User: A tryptophan on a beta strand marks this site on the Agenet domain-containing protein. How do substitutions in a helical minibinder affect the complex?

Target: MTGFEPDTELVSRLSLPSHVVVLVDGRWYRGWLIGREHEETGWTGTVQYEGDDGTERTERLPANRIALPESHRPTERAS

Starting binder: SALGISVEEVRRLLADAFMSYMRRKRTIEALERRAGGRQAELLRRRKRRLLAKKAAVMEELYDLRAEVEAAEQ

Here is the predicted structure of the unmutated complex.
Amino acid sequence: MTGFEPDTELVSRLSLPSHVVVLVDGRWYRGWLIGREHEETGWTGTVQYEGDDGTERTERLPANRIALPESHRPTERAS
Amino acid sequence: SALGISVEEVRRLLADAFMSYMRRKRTIEALERRAGGRQAELLRRRKRRLLAKKAAVMEELYDLRAEVEAAEQ
């Protein structure tokens, strides 16, 4: 059991847009859920976040990479 | 709360700020699609400045949310 328990239905319940944290390349970023789709494998969210280089990125991520900000504090670092 | 606002109101402010940013970004991108070289580059600079302003506003609102959350405990 990990210390992270994804809520795979969260993406279906949040209003759009909603402030979220997203897991990309082993790091949690503050970002925004701006779209969602229900696919064969489950919910997928379209998220927007700012990368380490300051560029704005928009990606589709599976629901298990998207969480409420309260779940992962900004003090979690990658570098 | 002691600040006269709730966490829910700050979430609304965050969402409103984000939507304002998105509207402005979409406008710049529409102009960029019509622009040629030099003009497109000026619009890309404006888009970068807009992103920087959005980031600053979001940090202020994140700080406000933390303050309101502390006051509600």

Expert: All structures and outcomes here are computed predictions, untested by experiment. Each variant is compared with the reference, the best design so far. Residues belong to the binder unless assigned to the target.

User: In helix 2, Leu51 rests against target Glu56 and Met58 against target Trp32. What does Leu51Asn/Met58Val do?

Expert: It is predicted to destabilize the complex. No reliable pose emerges; lost hydrophobic contact at either position could be responsible.

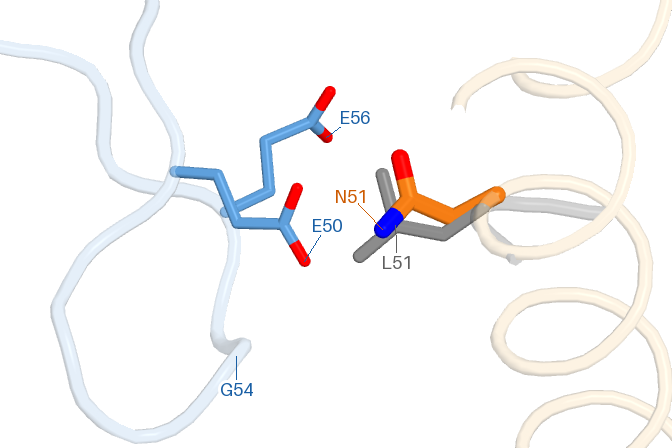
Leu51Asn overlaid on the reference pose near target Glu50 and Glu56, with the old side chain gray, the new orange and target residues blue. Here and below, any dashes link polar atoms that lie close in one sampled model; the description keeps to bonds found in a majority of the models.

User: Arg11 forms a salt bridge with target Glu70. What about Arg11Tyr?

Expert: Binding is less likely, by the model. The placement is uncertain, plausibly because neutral tyrosine cannot replace the charge pair.

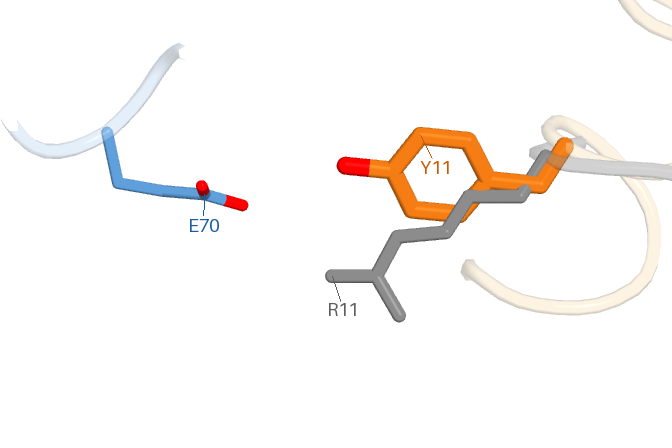
Arg11Tyr overlaid on the reference pose beside target Glu70.

User: And Met22Arg/Lys25Ile/Lys54Phe? Lys25 pairs with target Glu56, Met22 grazes target Gln48, and Lys54 grazes both.

Expert: The prediction is a destabilized complex with no dependable pose. Removing lysines beside an acidic residue may hurt, though no substitution is isolated.

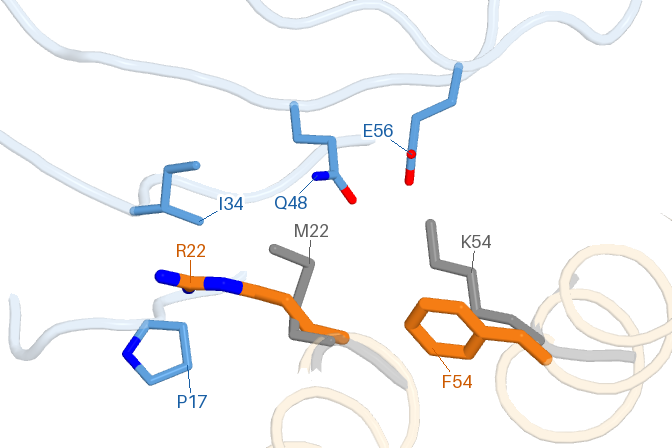
Lys54Phe and Met22Arg overlaid near target Ile34, Gln48 and Glu56.

User: Phe18 nestles among target Pro17, Trp32, Ile34 and Gln48. How does Phe18Leu/Met22Ala/Leu51His fare?

Expert: By the model, it is less likely to bind. Its contacts are unresolved, but smaller side chains may underfill that patch.

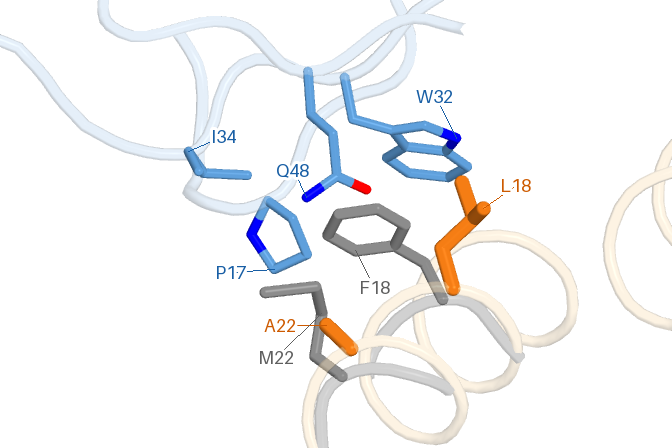
Phe18Leu and Met22Ala overlaid near target Pro17, Trp32, Ile34 and Gln48.

User: What about Lys54His alone, where lysine only brushes target Gln48 and Glu56?

Expert: It destabilizes the modelled complex, leaving the pose uncertain. Such light contacts explain little, though mostly neutral histidine may forfeit electrostatic attraction.

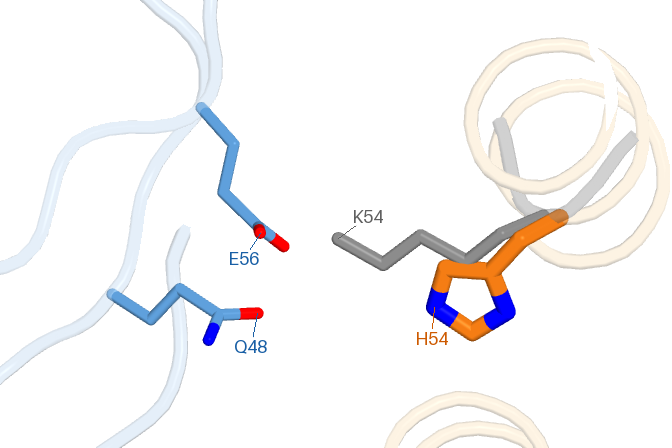
Lys54His overlaid near target Gln48 and Glu56.

User: Leu14 lies against target Trp32, while Arg65 skims target His19 and Pro69. What follows from Leu14Phe/Arg65Glu?

Expert: This variant is more likely to bind, by the model, and becomes the reference. Glu65 hydrogen-bonds to target His19, and Leu61 now meets target Trp32, which Phe14 only grazes. The hydrogen bond may help, but the substitutions' effects are not separated.

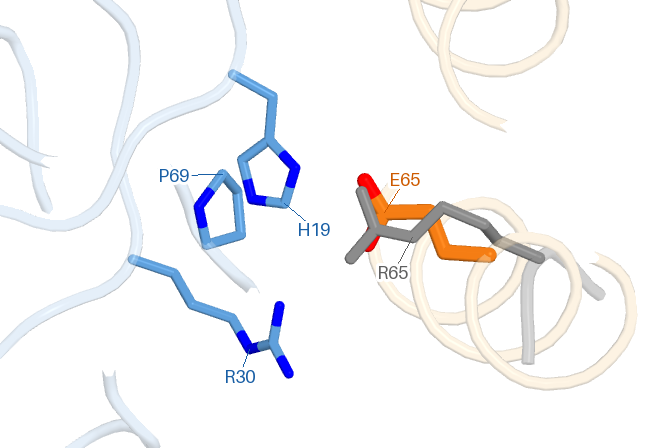
Arg65Glu with target His19, Arg30 and Pro69.

User: Ala55 has no steady partner, and Glu69 sits near the like-charged target Glu70. What about Ala55Arg/Glu69Leu?

Expert: Predicted stability is essentially unchanged, so the reference stays. Arg55 forms a salt bridge with target Glu50 and a hydrogen bond to the backbone of target Gly54, while Leu69 contacts target Glu70. These favorable-looking contacts do not explain the flat result.

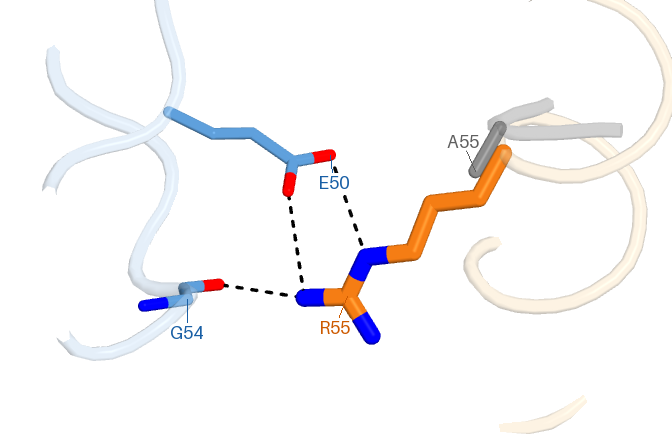
Ala55Arg with target Glu50 and Gly54.

User: And Arg11Val/Ala15Ile? Arg11 contacts target Pro69 and Glu70; Ala15 lightly touches target Pro17 and Trp32.

Expert: The pair is predicted to destabilize the complex greatly, with no clear pose. Valine cannot form the salt bridge, and isoleucine may crowd the interface.

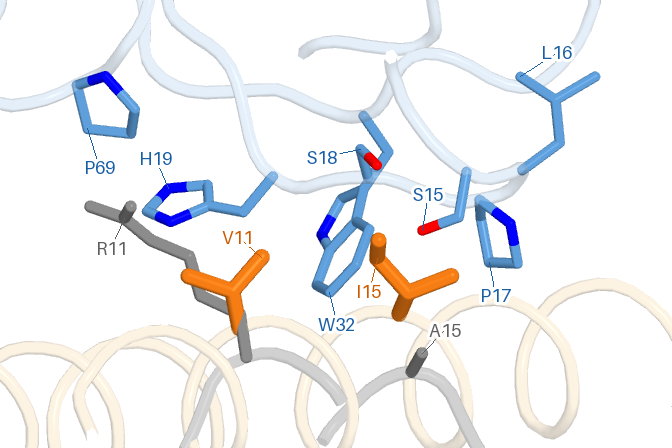
Arg11Val/Ala15Ile overlaid near target Pro17, Trp32 and Pro69.

User: Phe18 occupies its patch, and Leu61 leans on target His19 and Trp32. How does Phe18Trp/Leu61Asn do?

Expert: Binding becomes far less likely, by the model, and the arrangement is unreliable. Tryptophan may be too bulky, or asparagine too polar for these rings.

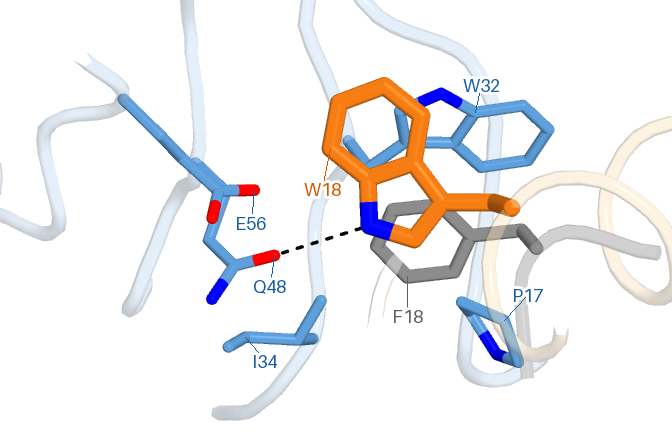
Phe18Trp with target Pro17, Trp32, Ile34 and Gln48.

User: Phe18Leu/Tyr62Gln/Glu65Asn alters that same patch, Tyr62's packing against target His19 and Arg30, and Glu65's hydrogen bond. What happens?

Expert: Strong destabilization is predicted, without a trustworthy pose. Losing two aromatic rings probably removes substantial packing, although any of the substitutions could contribute.

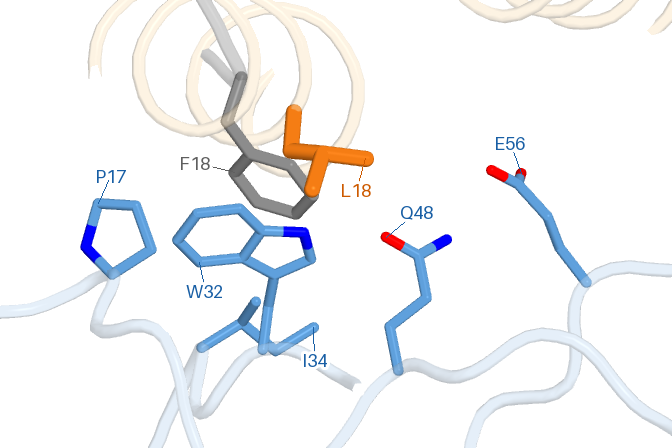
Phe18Leu with target Pro17, Trp32, Ile34 and Gln48.

User: What about Tyr62Arg/Glu69Arg, replacing the ring on target His19 and Arg30 and the acid near target Glu70?

Expert: The model makes it much less likely to bind and cannot place it confidently. Arg62 might be repelled by target Arg30.

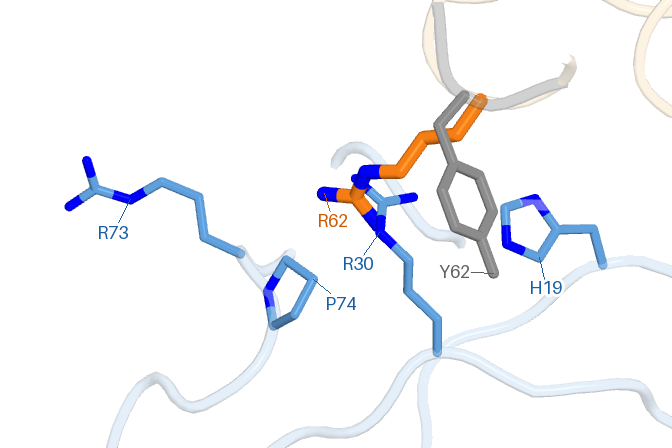
Tyr62Arg overlaid near target His19, Arg30 and Arg73.

User: And Arg11Lys/Phe14Leu/Glu69Leu? Arg11 touches target Pro69 and pairs with target Glu70, Glu69 lies near that acid, and Phe14 grazes target Trp32.

Expert: Together they are predicted to stabilize the complex and are carried forward. Lys11 keeps the salt bridge, Leu69 contacts target Glu70, and the restored Leu14 packs against target Trp32. Tyr62 gains a hydrogen bond to that tryptophan, while Leu61 loses its packing there and Lys54 its bridge to target Glu56. Reduced repulsion and a better fit may outweigh those losses.

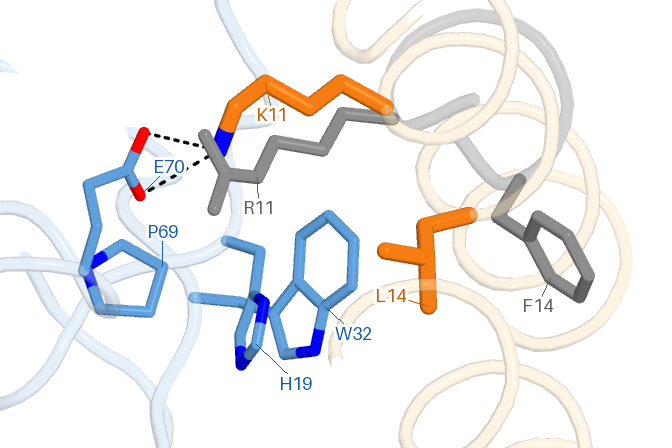
Arg11Lys and Phe14Leu with target His19, Trp32, Pro69 and Glu70.

User: Tyr62 now touches target His19, Arg30 and Trp32, and Glu65 hydrogen-bonds to that histidine. What does Tyr62Asn/Glu65Gln do?

Expert: It sharply destabilizes the predicted complex, and no convincing pose remains. Asparagine is probably too small to replace the ring, though Gln65 may contribute.

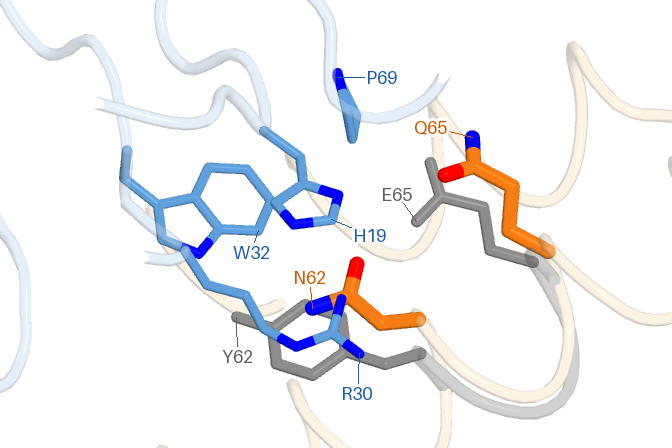
Tyr62Asn/Glu65Gln overlaid near target His19, Arg30 and Trp32.

User: Ala55 still lacks a steady contact. What about Ala55Arg alone?

Expert: By the model, this variant is more likely to bind, making it the reference. Arg55 again reaches target Glu50 and the backbone of target Gly54, and Lys54 regains its bridge to target Glu56. Positive charge plausibly suits this acidic patch, but the earlier neutral result suggests the benefit depends on the surrounding sequence.

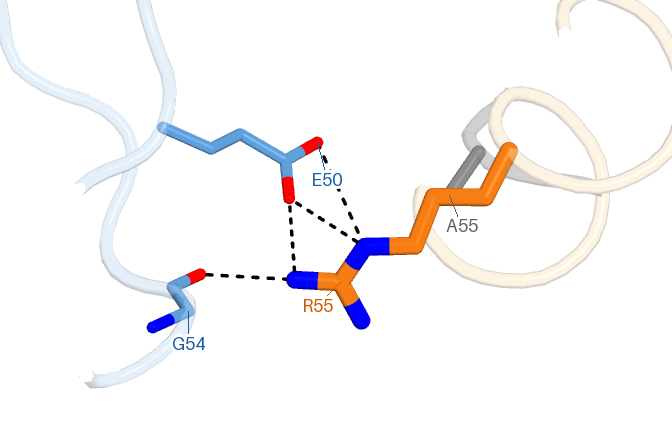
Ala55Arg beside target Glu50 and Gly54.

User: Met58 lies on target Trp32. How does Met58Val fare by itself?

Expert: A large destabilization is predicted. Valine still touches the tryptophan, and Glu59 pairs with target Arg30, but Tyr62 loses its hydrogen bond. A short, branched side chain probably covers the ring less well than flexible methionine.

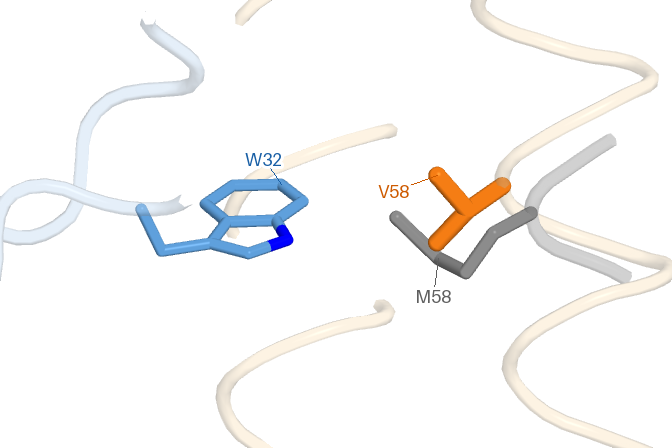
Met58Val with target Trp32.

User: Leu14 also contacts target Trp32. What about Leu14Lys?

Expert: It is far less likely to bind, by the model. Lys14 and Ala15 both contact the tryptophan, and the lysine hydrogen-bonds to target His19. However, Tyr62 and Glu65 lose their hydrogen bonds and Leu69 its packing, suggesting that a charge here disturbs its neighbors.

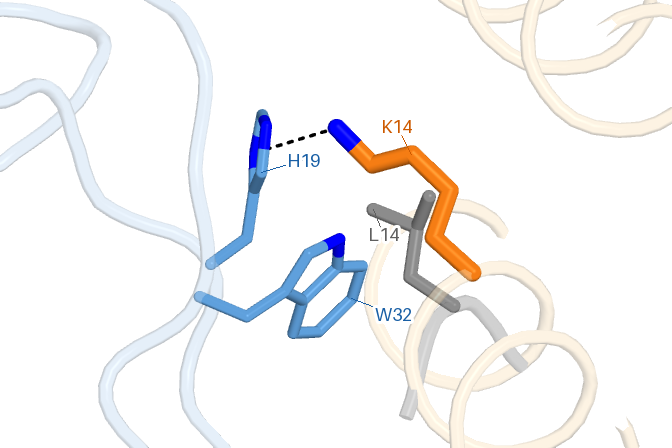
Leu14Lys with target His19 and Trp32.

User: And Tyr62Gln alone, where tyrosine meets target His19, Arg30 and Trp32?

Expert: The modelled complex is greatly destabilized. Glutamine touches and hydrogen-bonds to target His19 only, while Glu65's hydrogen bond and Leu69's packing disappear. A polar contact apparently cannot replace the broad ring.

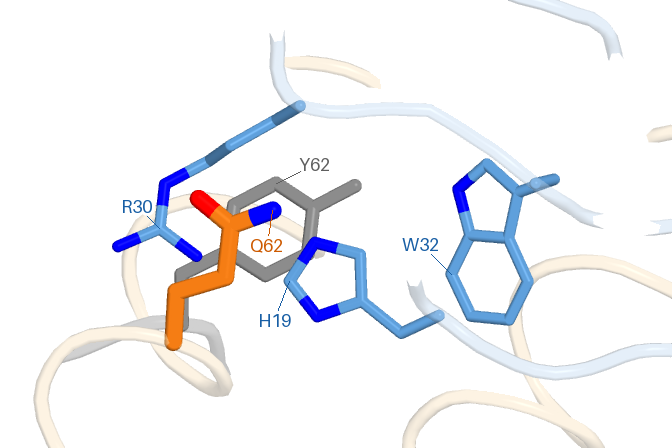
Tyr62Gln with target His19, Arg30 and Trp32.

User: What does Met22Arg/Tyr62Phe do, changing that tyrosine and the methionine grazing target Gln48?

Expert: Binding is much less likely, by the model. Arg22 contacts target Ile34, and Phe62 keeps the ring packing but cannot hydrogen-bond to target Trp32. Glu65's hydrogen bond and Leu69's packing also go. Either the missing hydroxyl or the arginine could be responsible.

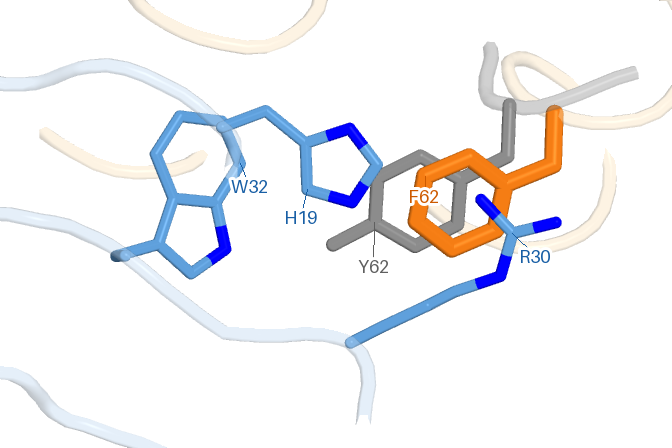
Tyr62Phe with target His19, Arg30 and Trp32.

User: Which design ranks highest overall?

Expert: The one carrying Arg11Lys/Ala55Arg/Arg65Glu/Glu69Leu. By the model, it is far more likely to bind than the start, and its interface is confidently predicted.

Sequence: SALGISVEEVKRLLADAFMSYMRRKRTIEALERRAGGRQAELLRRRKRRLLAKKRAVMEELYDLEAEVLAAEQ

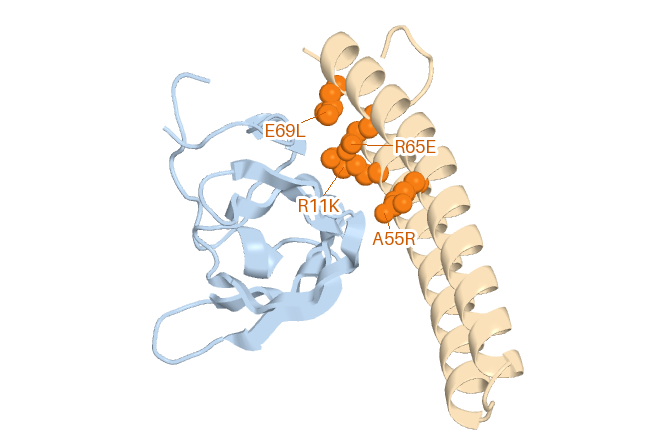
The final complex, target pale blue and binder pale orange, with side chains that differ from the start as orange spheres.

User: What does this target want from a binder?

Expert: The predictions favor hydrophobic cover for target Trp32 from Leu14, Phe18 and Met58, with Tyr62 hydrogen-bonding to it while lying against target His19 and Arg30. Around that core they favor positive side chains facing acids: Lys11 for target Glu70, and Lys25, Lys54 and Arg55 for the patch formed by target Glu50 and Glu56. Glu65 beside target His19 and Leu69 beside target Glu70 also fit, although they, like Phe18 and Lys25, are judged only in combinations.

The predictions argue against a positive charge at binder position 14, a short branched residue at 58, losing the ring at 62, and removing the positive charge at 11 or 54.